# Tuning a nanobody against an ImmA/IrrE family metallo-endopeptidase

A surface that mixes hydrocarbon with charge poses a chemical problem: a binder must cover the oily parts without stranding polar groups away from water. This site, on an ImmA/IrrE family metallo-endopeptidase from Corynebacterium sp. 13CS0277, set valines and leucines among charged side chains and exposed backbone.

Target sequence: MGVRVAYNPQLPYKGLWVAERSMIVLRPHLHPVVERCTLAHELGHAACGHVSTPPAWLHARQEREADQYAARLLIPPDAYAAAEFDHGPHPGGIAKELGVTTHLVEVWRTLNRKDHP

Starting nanobody: QVQLVESGGGLAQAGGSLRLSCAASGRTSDKLTYAWFRQPPGKEREFVAAGIFRLNLTYYADSVKGRFTISRDNAKNTVYLQMNSLKPEDTAVYYCAAARRLTLRYEELYDYWGQGTQVTVSS

The predicted pose of the binder on its target:
């Protein structure tokens, strides 16, 4: 029915989307911020309807889409603006303030860049 | 601000059932992650169940999987814990918790907490 979560200490990845079972598998004992971002990334696979074992030509696109979903889910625009005001352009400080990885801050920035006239 | 008020605790016999309620108030309560934690007598507080209802995602501790169900009534802004097949080891103070940020089992990431409700299961 809905998305389920399981933990598997033998998982070689931080997370995995198993489309056939509507299940997210996580590696246990991740840092809480890493787990949050990993869960959000796997939810991106679920939300986008990604297949579990995509061919190589599709894999990079699926990973990018899942990252974009995670960034949108975890980083509200007003929270980002406040963090950037306080910390300047330093992704480490912004990421710490927002409770996400620096990778997702970078994804969010790319997703929300404006062309300046 | 979000306020959480638990109810529905009490005494049950082993094999019995109880349903806990957690009434949530506040404008963004529909966007929160909800969880139940419990503190058995003389033990550390432990995770029971979490729900991210907008995302249709639930997660359960192994000790309660198949026996307990977390759910939400959107109209009443109330989260439930249905507890079936109760065991004496389920005896604890049960706490409703909510988080603004996505999380499942890390209690330190939950922002809002209820006062707790006692559940006692006799043999």
């Amino acid at each position: 029915m809905g998305v389920r979560v399981a933990y598997n200490p033998q998982l070689p990845y931080k997370g995995l989307w198993v489309a056939e079972r509507s299940m997210i598998v996580l590696r246990p004992h991740l840092h809480p911020v890493v787990e949050r971002c990993t869960l959000a990334h796997e939810l991106g696979h679920a939300a986008c309807g990604h297949v579990s074992t995509p061919p190589a030509w599709l894999h990079a696109r699926q990973e990018r889409e899942a990252d974009q979903y995670a960034a949108r889910l975890l980083i509200p625009p007003d929270a980002y603006a406040a963090a950037e005001f306080d910390h300047g352009p330093h992704p480490g400080g912004i990421a710490k303030e927002l409770g996400v990885t620096t990778h997702l801050v970078e994804v969010w920035r790319t997703l929300n860049r404006k062309d300046h006239p | 601000q979000v306020q959480l008020v638990e109810s529905g605790g009490g005494l049950a016999q082993a094999g019995g059932s109880l349903r806990l309620s957690c009434a949530a108030s506040g404008r963004t309560s529909d966007k929160l992650t909800y969880a139940w934690f419990r503190q058995p007598p003389g033990k550390e507080r432990e995770f029971v169940a979490a729900g991210i209802f907008r995302l249709n995602l639930t997660y359960y501790a192994d000790s309660v999987k198949g026996r307990f169900t977390i759910s939400r009534d959107n109209a009443k802004n109330t989260v439930y814990l249905q507890m079936n097949s109760l065991k004496p080891e389920d005896t604890a103070v049960y706490y409703c918790a909510a988080a603004r940020r996505l999380t499942l089992r890390y209690e330190e990431l939950y922002d809002y907490w209820g006062q707790g409700t006692q559940v006692t299961v006799s043999s």

All structures and binding effects described here were computed, and none was measured. Numbering runs sequentially along each chain, not by an antibody scheme. Each step changed the template, meaning the best nanobody so far, and was judged against it.

## Step 1: Leu57→Arg and Arg101→Lys

Leu57 in CDR2 rested on target Val3, Val5 and Leu43. Arg101 in CDR3 lay against target Arg36, despite their like charges, and hydrogen-bonded to the Glu97 backbone. Predicted binding deteriorated sharply, and no reliable pose emerged. Charge among hydrophobic residues may have been costly, but either change could have been responsible.

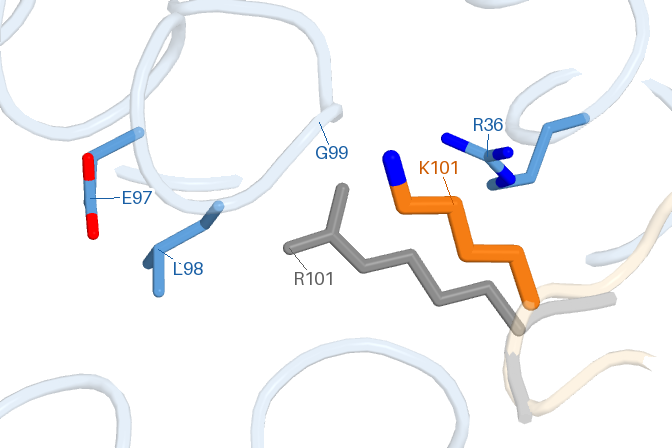
Arg101→Lys overlaid on the earlier pose, with the old side chain gray, the new one orange, and target residues, including Arg36 and Glu97, blue. Only one of the repeated predictions is pictured each time, with dashes for its possible hydrogen bonds; a bond that most other predictions lack is treated as absent in the text.

## Step 2: Thr58→Asp and Leu102→Phe

Thr58 in CDR2 grazed target Val3 and Val5. Leu102 in CDR3 nestled against target Leu39, Ala40 and Leu74, its backbone hydrogen-bonding to Arg36. Modelled affinity diminished versus the template. The variant could not be placed confidently; the added charge or the bulkier ring may have fitted poorly.

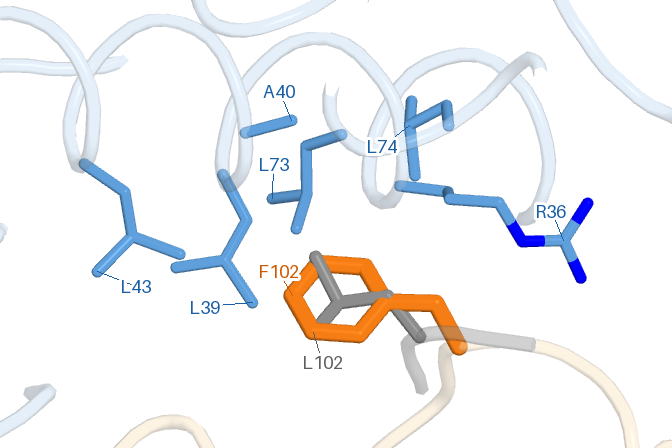
Leu102→Phe among target Leu39, Ala40 and Leu74.

## Step 3: Tyr59→Lys

Tyr59 in CDR2 covered target Val5 and Tyr7. The variant was predicted to be a much weaker binder than the template. It had no dependable pose, perhaps because this largely nonpolar patch could not compensate lysine for shedding water.

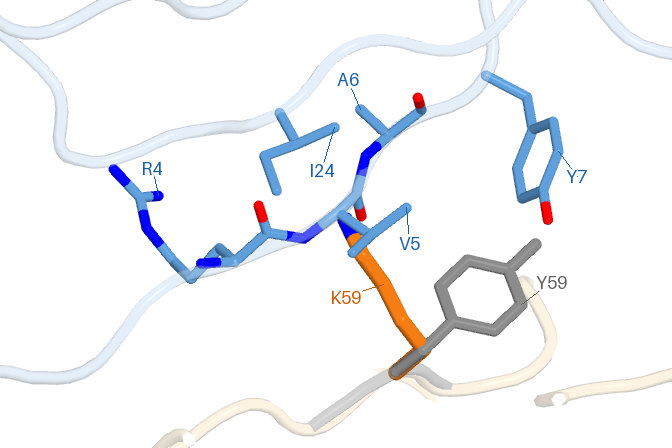
Tyr59→Lys overlaid on the earlier pose beside target Val5 and Tyr7.

## Step 4: Lys31→Arg and Arg105→Lys

Lys31 in CDR1 had no steady contact, while Arg105 in CDR3 leaned on target Tyr7. The pair was expected to strengthen the complex, and both changes entered the template.

Arg31 hydrogen-bonded to the backbone of target Leu73, and Lys105 stayed on Tyr7. Arginine's longer reach plausibly helped, although neither change was tested alone. Elsewhere, binder Leu57 lost its packing against target Val3, as did Leu102 against target Ala40.

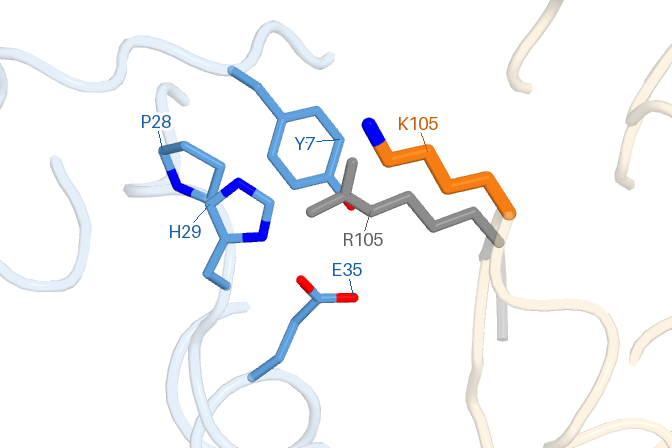
Arg105→Lys near target Tyr7 and Glu35.

## Step 5: Arg101→Tyr and Lys105→Arg

Arg101 engaged target Arg36 and the Glu97 backbone, and Lys105 touched target Tyr7. Given these changes, the variant was expected to fall short of the template.

Tyr101 only brushed Arg36 and lacked the backbone bond. Binder Leu102 shifted its packing from target Arg36 to Ala40 and Leu43. Arg105 kept Tyr7 and formed a salt bridge with target Glu35, apparently too little to offset the losses.

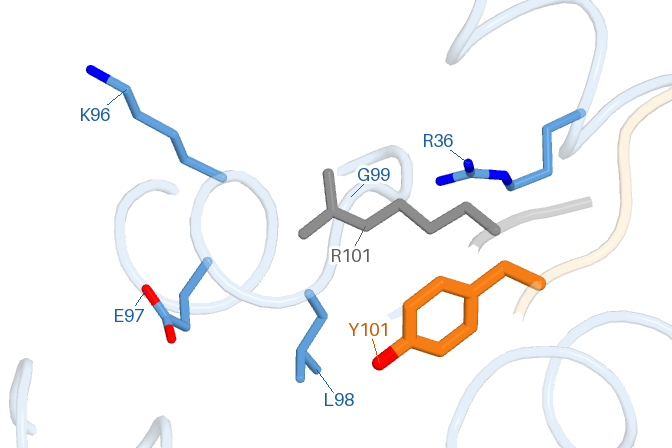
Arg101→Tyr near target Arg36 and Glu97.

## Step 6: Tyr59→Ser

Tyr59 still lay across target Val5 and Tyr7. Predicted binding remained comparable, and the template kept tyrosine. Ser59 hydrogen-bonded to the Val5 backbone, as did the backbone of binder Thr58. These bonds may have replaced the ring's packing, suggesting that lysine's earlier problem went beyond losing the ring.

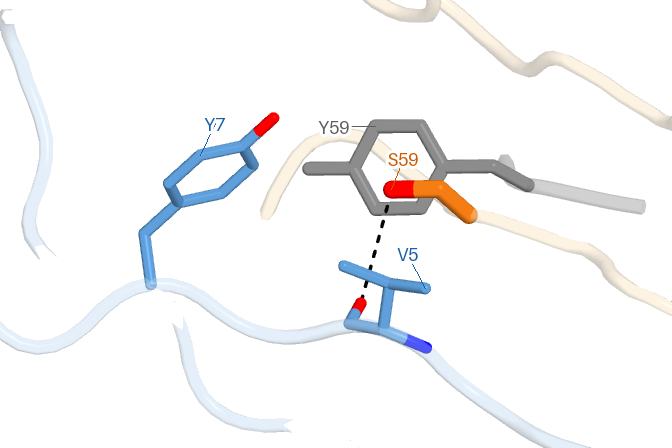
Tyr59→Ser beside target Val5 and Tyr7.

## Step 7: Arg54→His

Arg54 in CDR2 made only glancing contact with target Leu73. Computed affinity improved over the template, so histidine was carried forward. His54 had no steady target contact, leaving the gain unexplained.

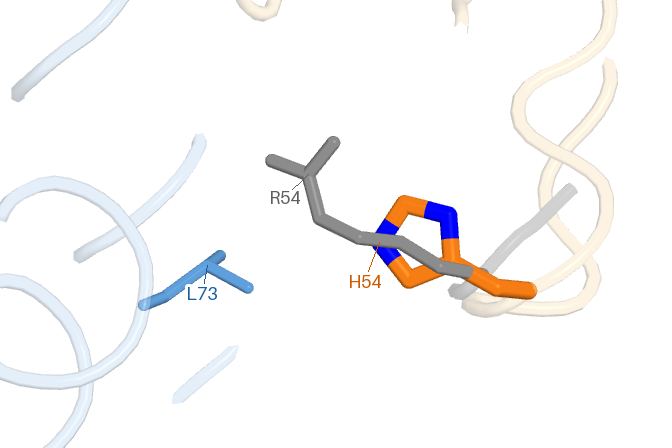
Arg54→His near target Leu73.

## Step 8: Leu102→Gln

Leu102 sat among target Arg36, Leu39, Ala40 and Leu74. The variant was modelled as a far weaker binder than the template, without a convincing pose. Glutamine is close to leucine in size, so burying its polar amide was the likely cost.

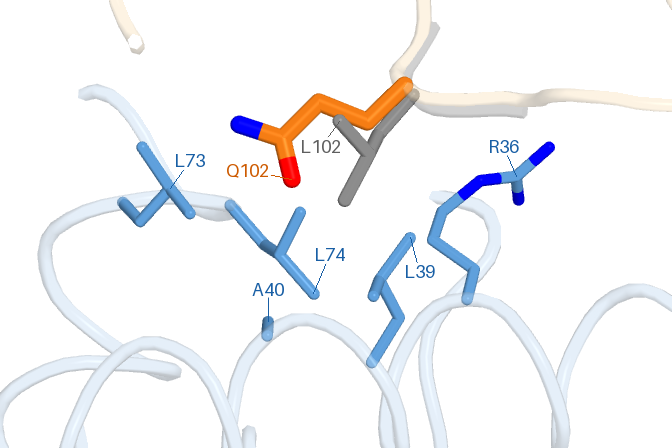
Leu102→Gln overlaid on the earlier pose among target Leu39, Ala40 and Leu74.

## Step 9: Thr58→Ala and Leu104→Lys

Thr58 skimmed target Val3, and Leu104 in CDR3 pressed against target Leu39. The changes were expected to weaken the complex greatly. No trustworthy pose was found. Lysine facing hydrocarbon was the likelier cause, though alanine's share was unknown.

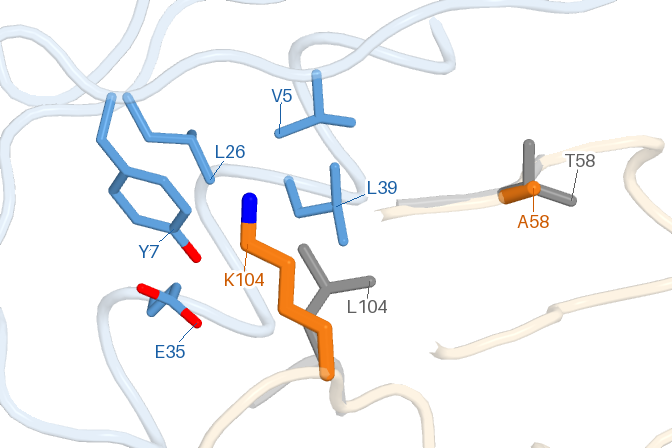
Leu104→Lys and Thr58→Ala overlaid on the earlier pose near target Val5 and Leu39.

## Step 10: Leu102→Gly and Tyr106→Ile

Leu102 occupied the patch around target Leu39 and Leu74. Tyr106 in CDR3 touched target Pro32 and hydrogen-bonded to Glu35 and the Leu30 backbone. The variant was expected to fall far short of the template, and its placement was uncertain. Glycine offers no side chain to bury and isoleucine no hydroxyl, so both changes could have hurt.

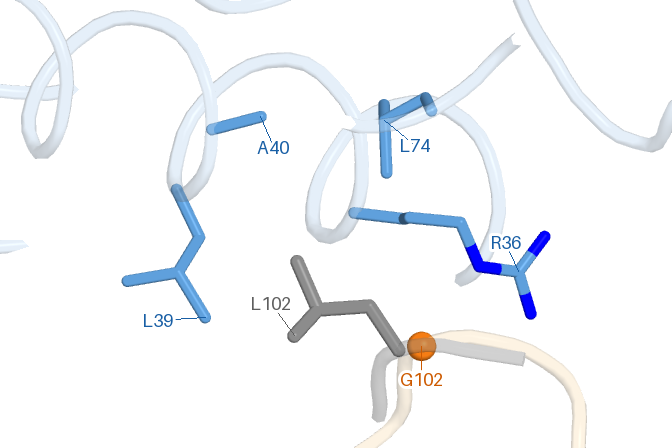
Leu102→Gly overlaid on the earlier pose near target Leu39 and Leu74.

## Step 11: Asn56→Lys and Leu57→Val

In CDR2, Asn56 touched target Met1, and Leu57 met target Val5 and Leu43. Predicted binding stayed about the same, and neither change was kept. Val57 retained only Leu43, while binder Lys56 and Thr58 made backbone-to-backbone hydrogen bonds with target Val3. This pairing may have balanced the reduced packing.

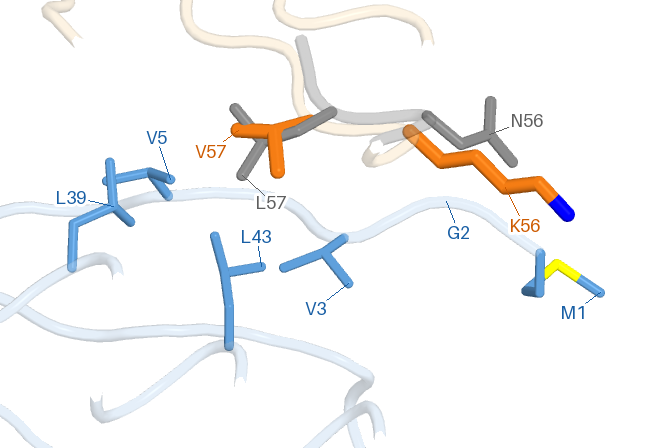
Leu57→Val and Asn56→Lys near target Val3, Val5 and Leu43.

## Step 12: Leu104→Tyr

Leu104 rested against target Leu39. Computed affinity dropped steeply versus the template, with no reliable pose. Together with the lysine variant, this suggested a space suited to a compact, nonpolar side chain.

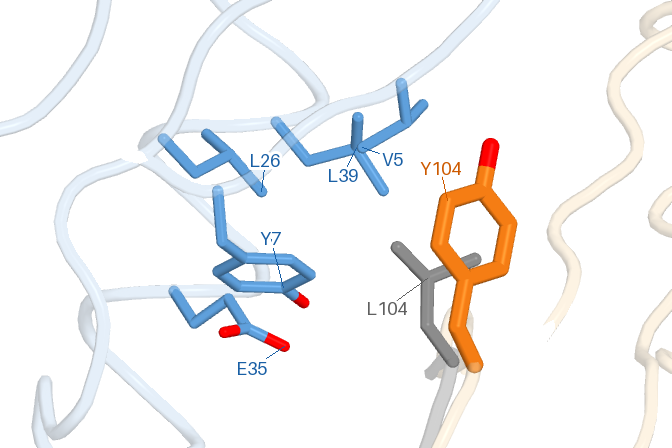
Leu104→Tyr overlaid on the earlier pose near target Val5, Leu26 and Leu39.

## Step 13: Arg101→Ser and Leu109→Tyr

Arg101 contacted target Arg36, Leu98 and the Glu97 backbone; Leu109 in CDR3 grazed target Pro32 and Arg36. The variant was predicted to be a weaker binder than the template.

Tyr109 settled on Pro32, but Ser101 scarcely reached Arg36, and binder Leu55 lost its packing against target Leu73. Serine was probably too short to replace arginine, although its effect was not isolated.

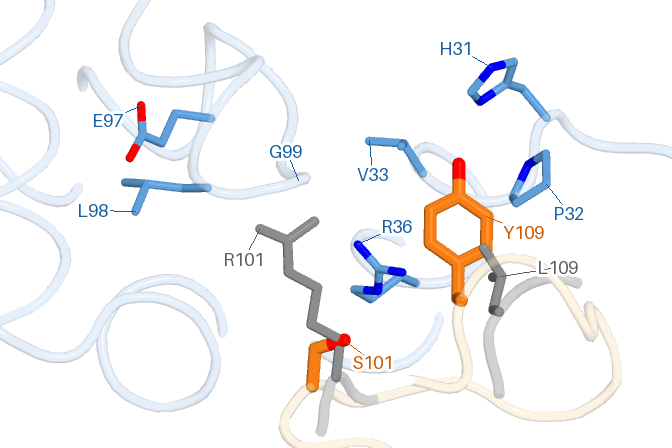
Arg101→Ser and Leu109→Tyr near target Pro32, Arg36 and Glu97.

## Step 14: Lys105→Arg and Tyr106→Arg

Lys105 lay on target Tyr7, while Tyr106 engaged target Pro32, Glu35 and the Leu30 backbone. The pair was expected to strengthen the complex greatly, and both changes joined the template.

Arg105 kept Tyr7. Arg106 preserved the Leu30 bond and Pro32 packing, and met Glu35 with a salt bridge where tyrosine had offered a hydrogen bond. That charge pairing was the likeliest source of the gain, though Arg105 may have contributed.

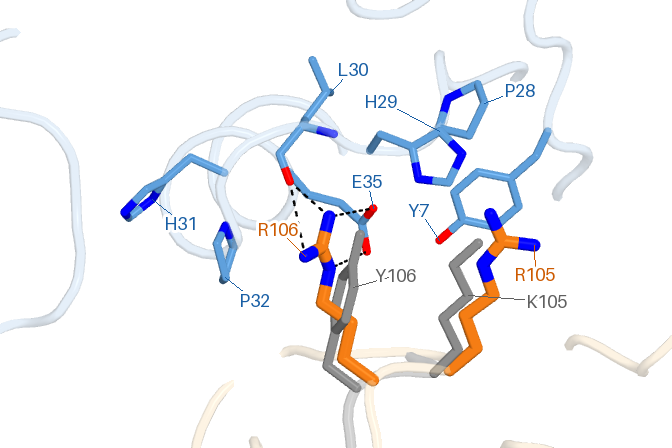
Tyr106→Arg and Lys105→Arg near target Tyr7, Leu30, Pro32 and Glu35.

## Step 15: Arg106→Val

Arg106 linked target Leu30, Pro32 and Glu35. Given valine there, the variant was expected to fall far below the template in binding. Val106 merely brushed Glu35. The likely reason was that a short hydrocarbon could supply neither the backbone bond nor the salt bridge.

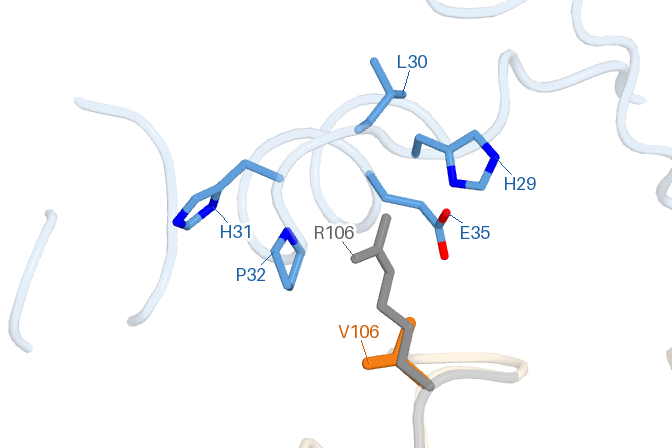
Arg106→Val near target Leu30, Pro32 and Glu35.

## Step 16: Ile52→Thr

Ile52 in CDR2 had no persistent target contact. Predicted binding improved, and the change was kept.

Thr52 made no steady contact either. However, binder Arg31 regained its bond to the target's Leu73 backbone, which had lapsed in the template, and Leu57 picked up target Val3 and Leu39. Binder Leu102 lost its packing against target Arg36. An indirect effect on loop shape was possible.

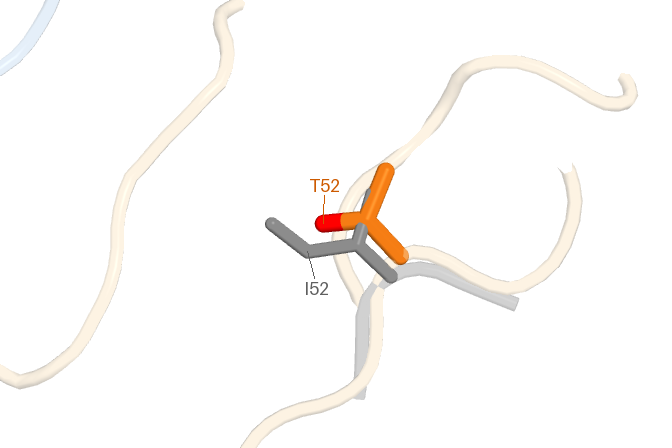
Ile52→Thr, with no target residue close enough to be drawn.

## Step 17: Arg101→Lys and Leu109→Tyr

Arg101 met target Arg36 and the Glu97 backbone, and Leu109 rested on target Pro32. Modelled affinity diminished sharply versus the template. Tyr109 kept Pro32 and Lys101 kept Arg36, but the Glu97 bond vanished. Lysine may have left a positive charge near Arg36 without that compensation, though tyrosine could also have contributed.

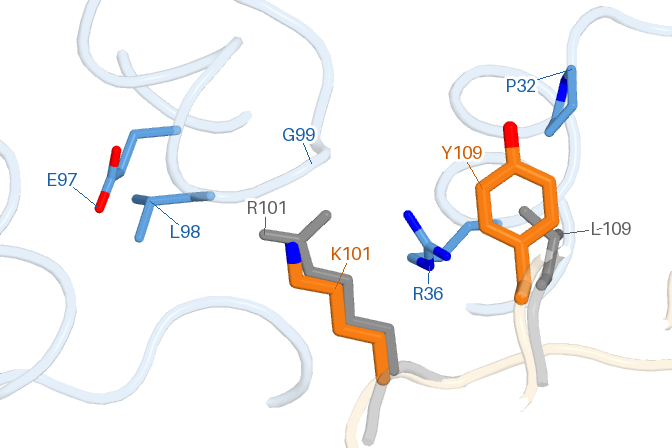
Arg101→Lys and Leu109→Tyr near target Pro32, Arg36 and Glu97.

## The resulting design

The best design came from step 16 and carried Lys31→Arg, Ile52→Thr, Arg54→His and Tyr106→Arg; position 105 had returned to arginine. It was predicted to bind far better than the starting nanobody, with a confidently modelled interface.

Final sequence: QVQLVESGGGLAQAGGSLRLSCAASGRTSDRLTYAWFRQPPGKEREFVAAGTFHLNLTYYADSVKGRFTISRDNAKNTVYLQMNSLKPEDTAVYYCAAARRLTLRREELYDYWGQGTQVTVSS

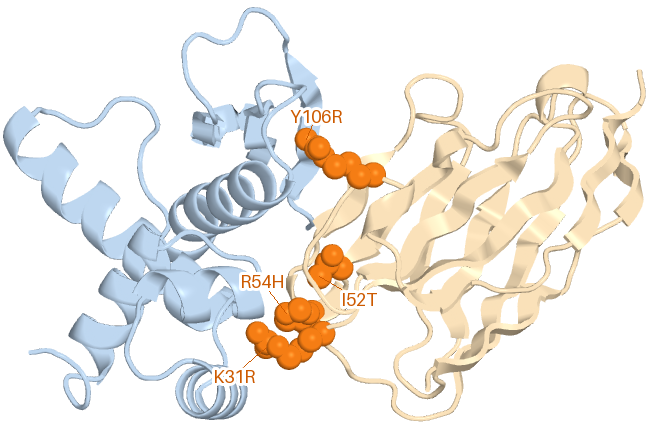
The whole final complex, with the target pale blue, the binder pale orange and side chains that differ from the start as orange spheres.

## What this target wanted from a binder

The predictions favored a hydrophobic centre, with binder Leu57, Leu102 and Leu104 gathered around target Leu39. Nearby, binder Tyr59 covered target Val5 and Tyr7, and the Asn56 backbone paired with target Val3. Serine at 59 was tolerated, as was valine at 57 alongside Lys56.

Around that centre, they favored arginines that reached the target's backbone: Arg31 to Leu73, Arg101 to Glu97, and Arg106 to Leu30, the last also pairing with target Glu35. Binder Thr52 and His54 were preferred without steady contacts of their own.

They disfavored variants that put charge at 57, 59 or 104, aromatic rings at 102 or 104, or glutamine or glycine at 102. The same held for nonpolar, branched residues at 106 and every tested replacement of Arg101. Several of these changes came only in pairs, so their individual costs remained uncertain.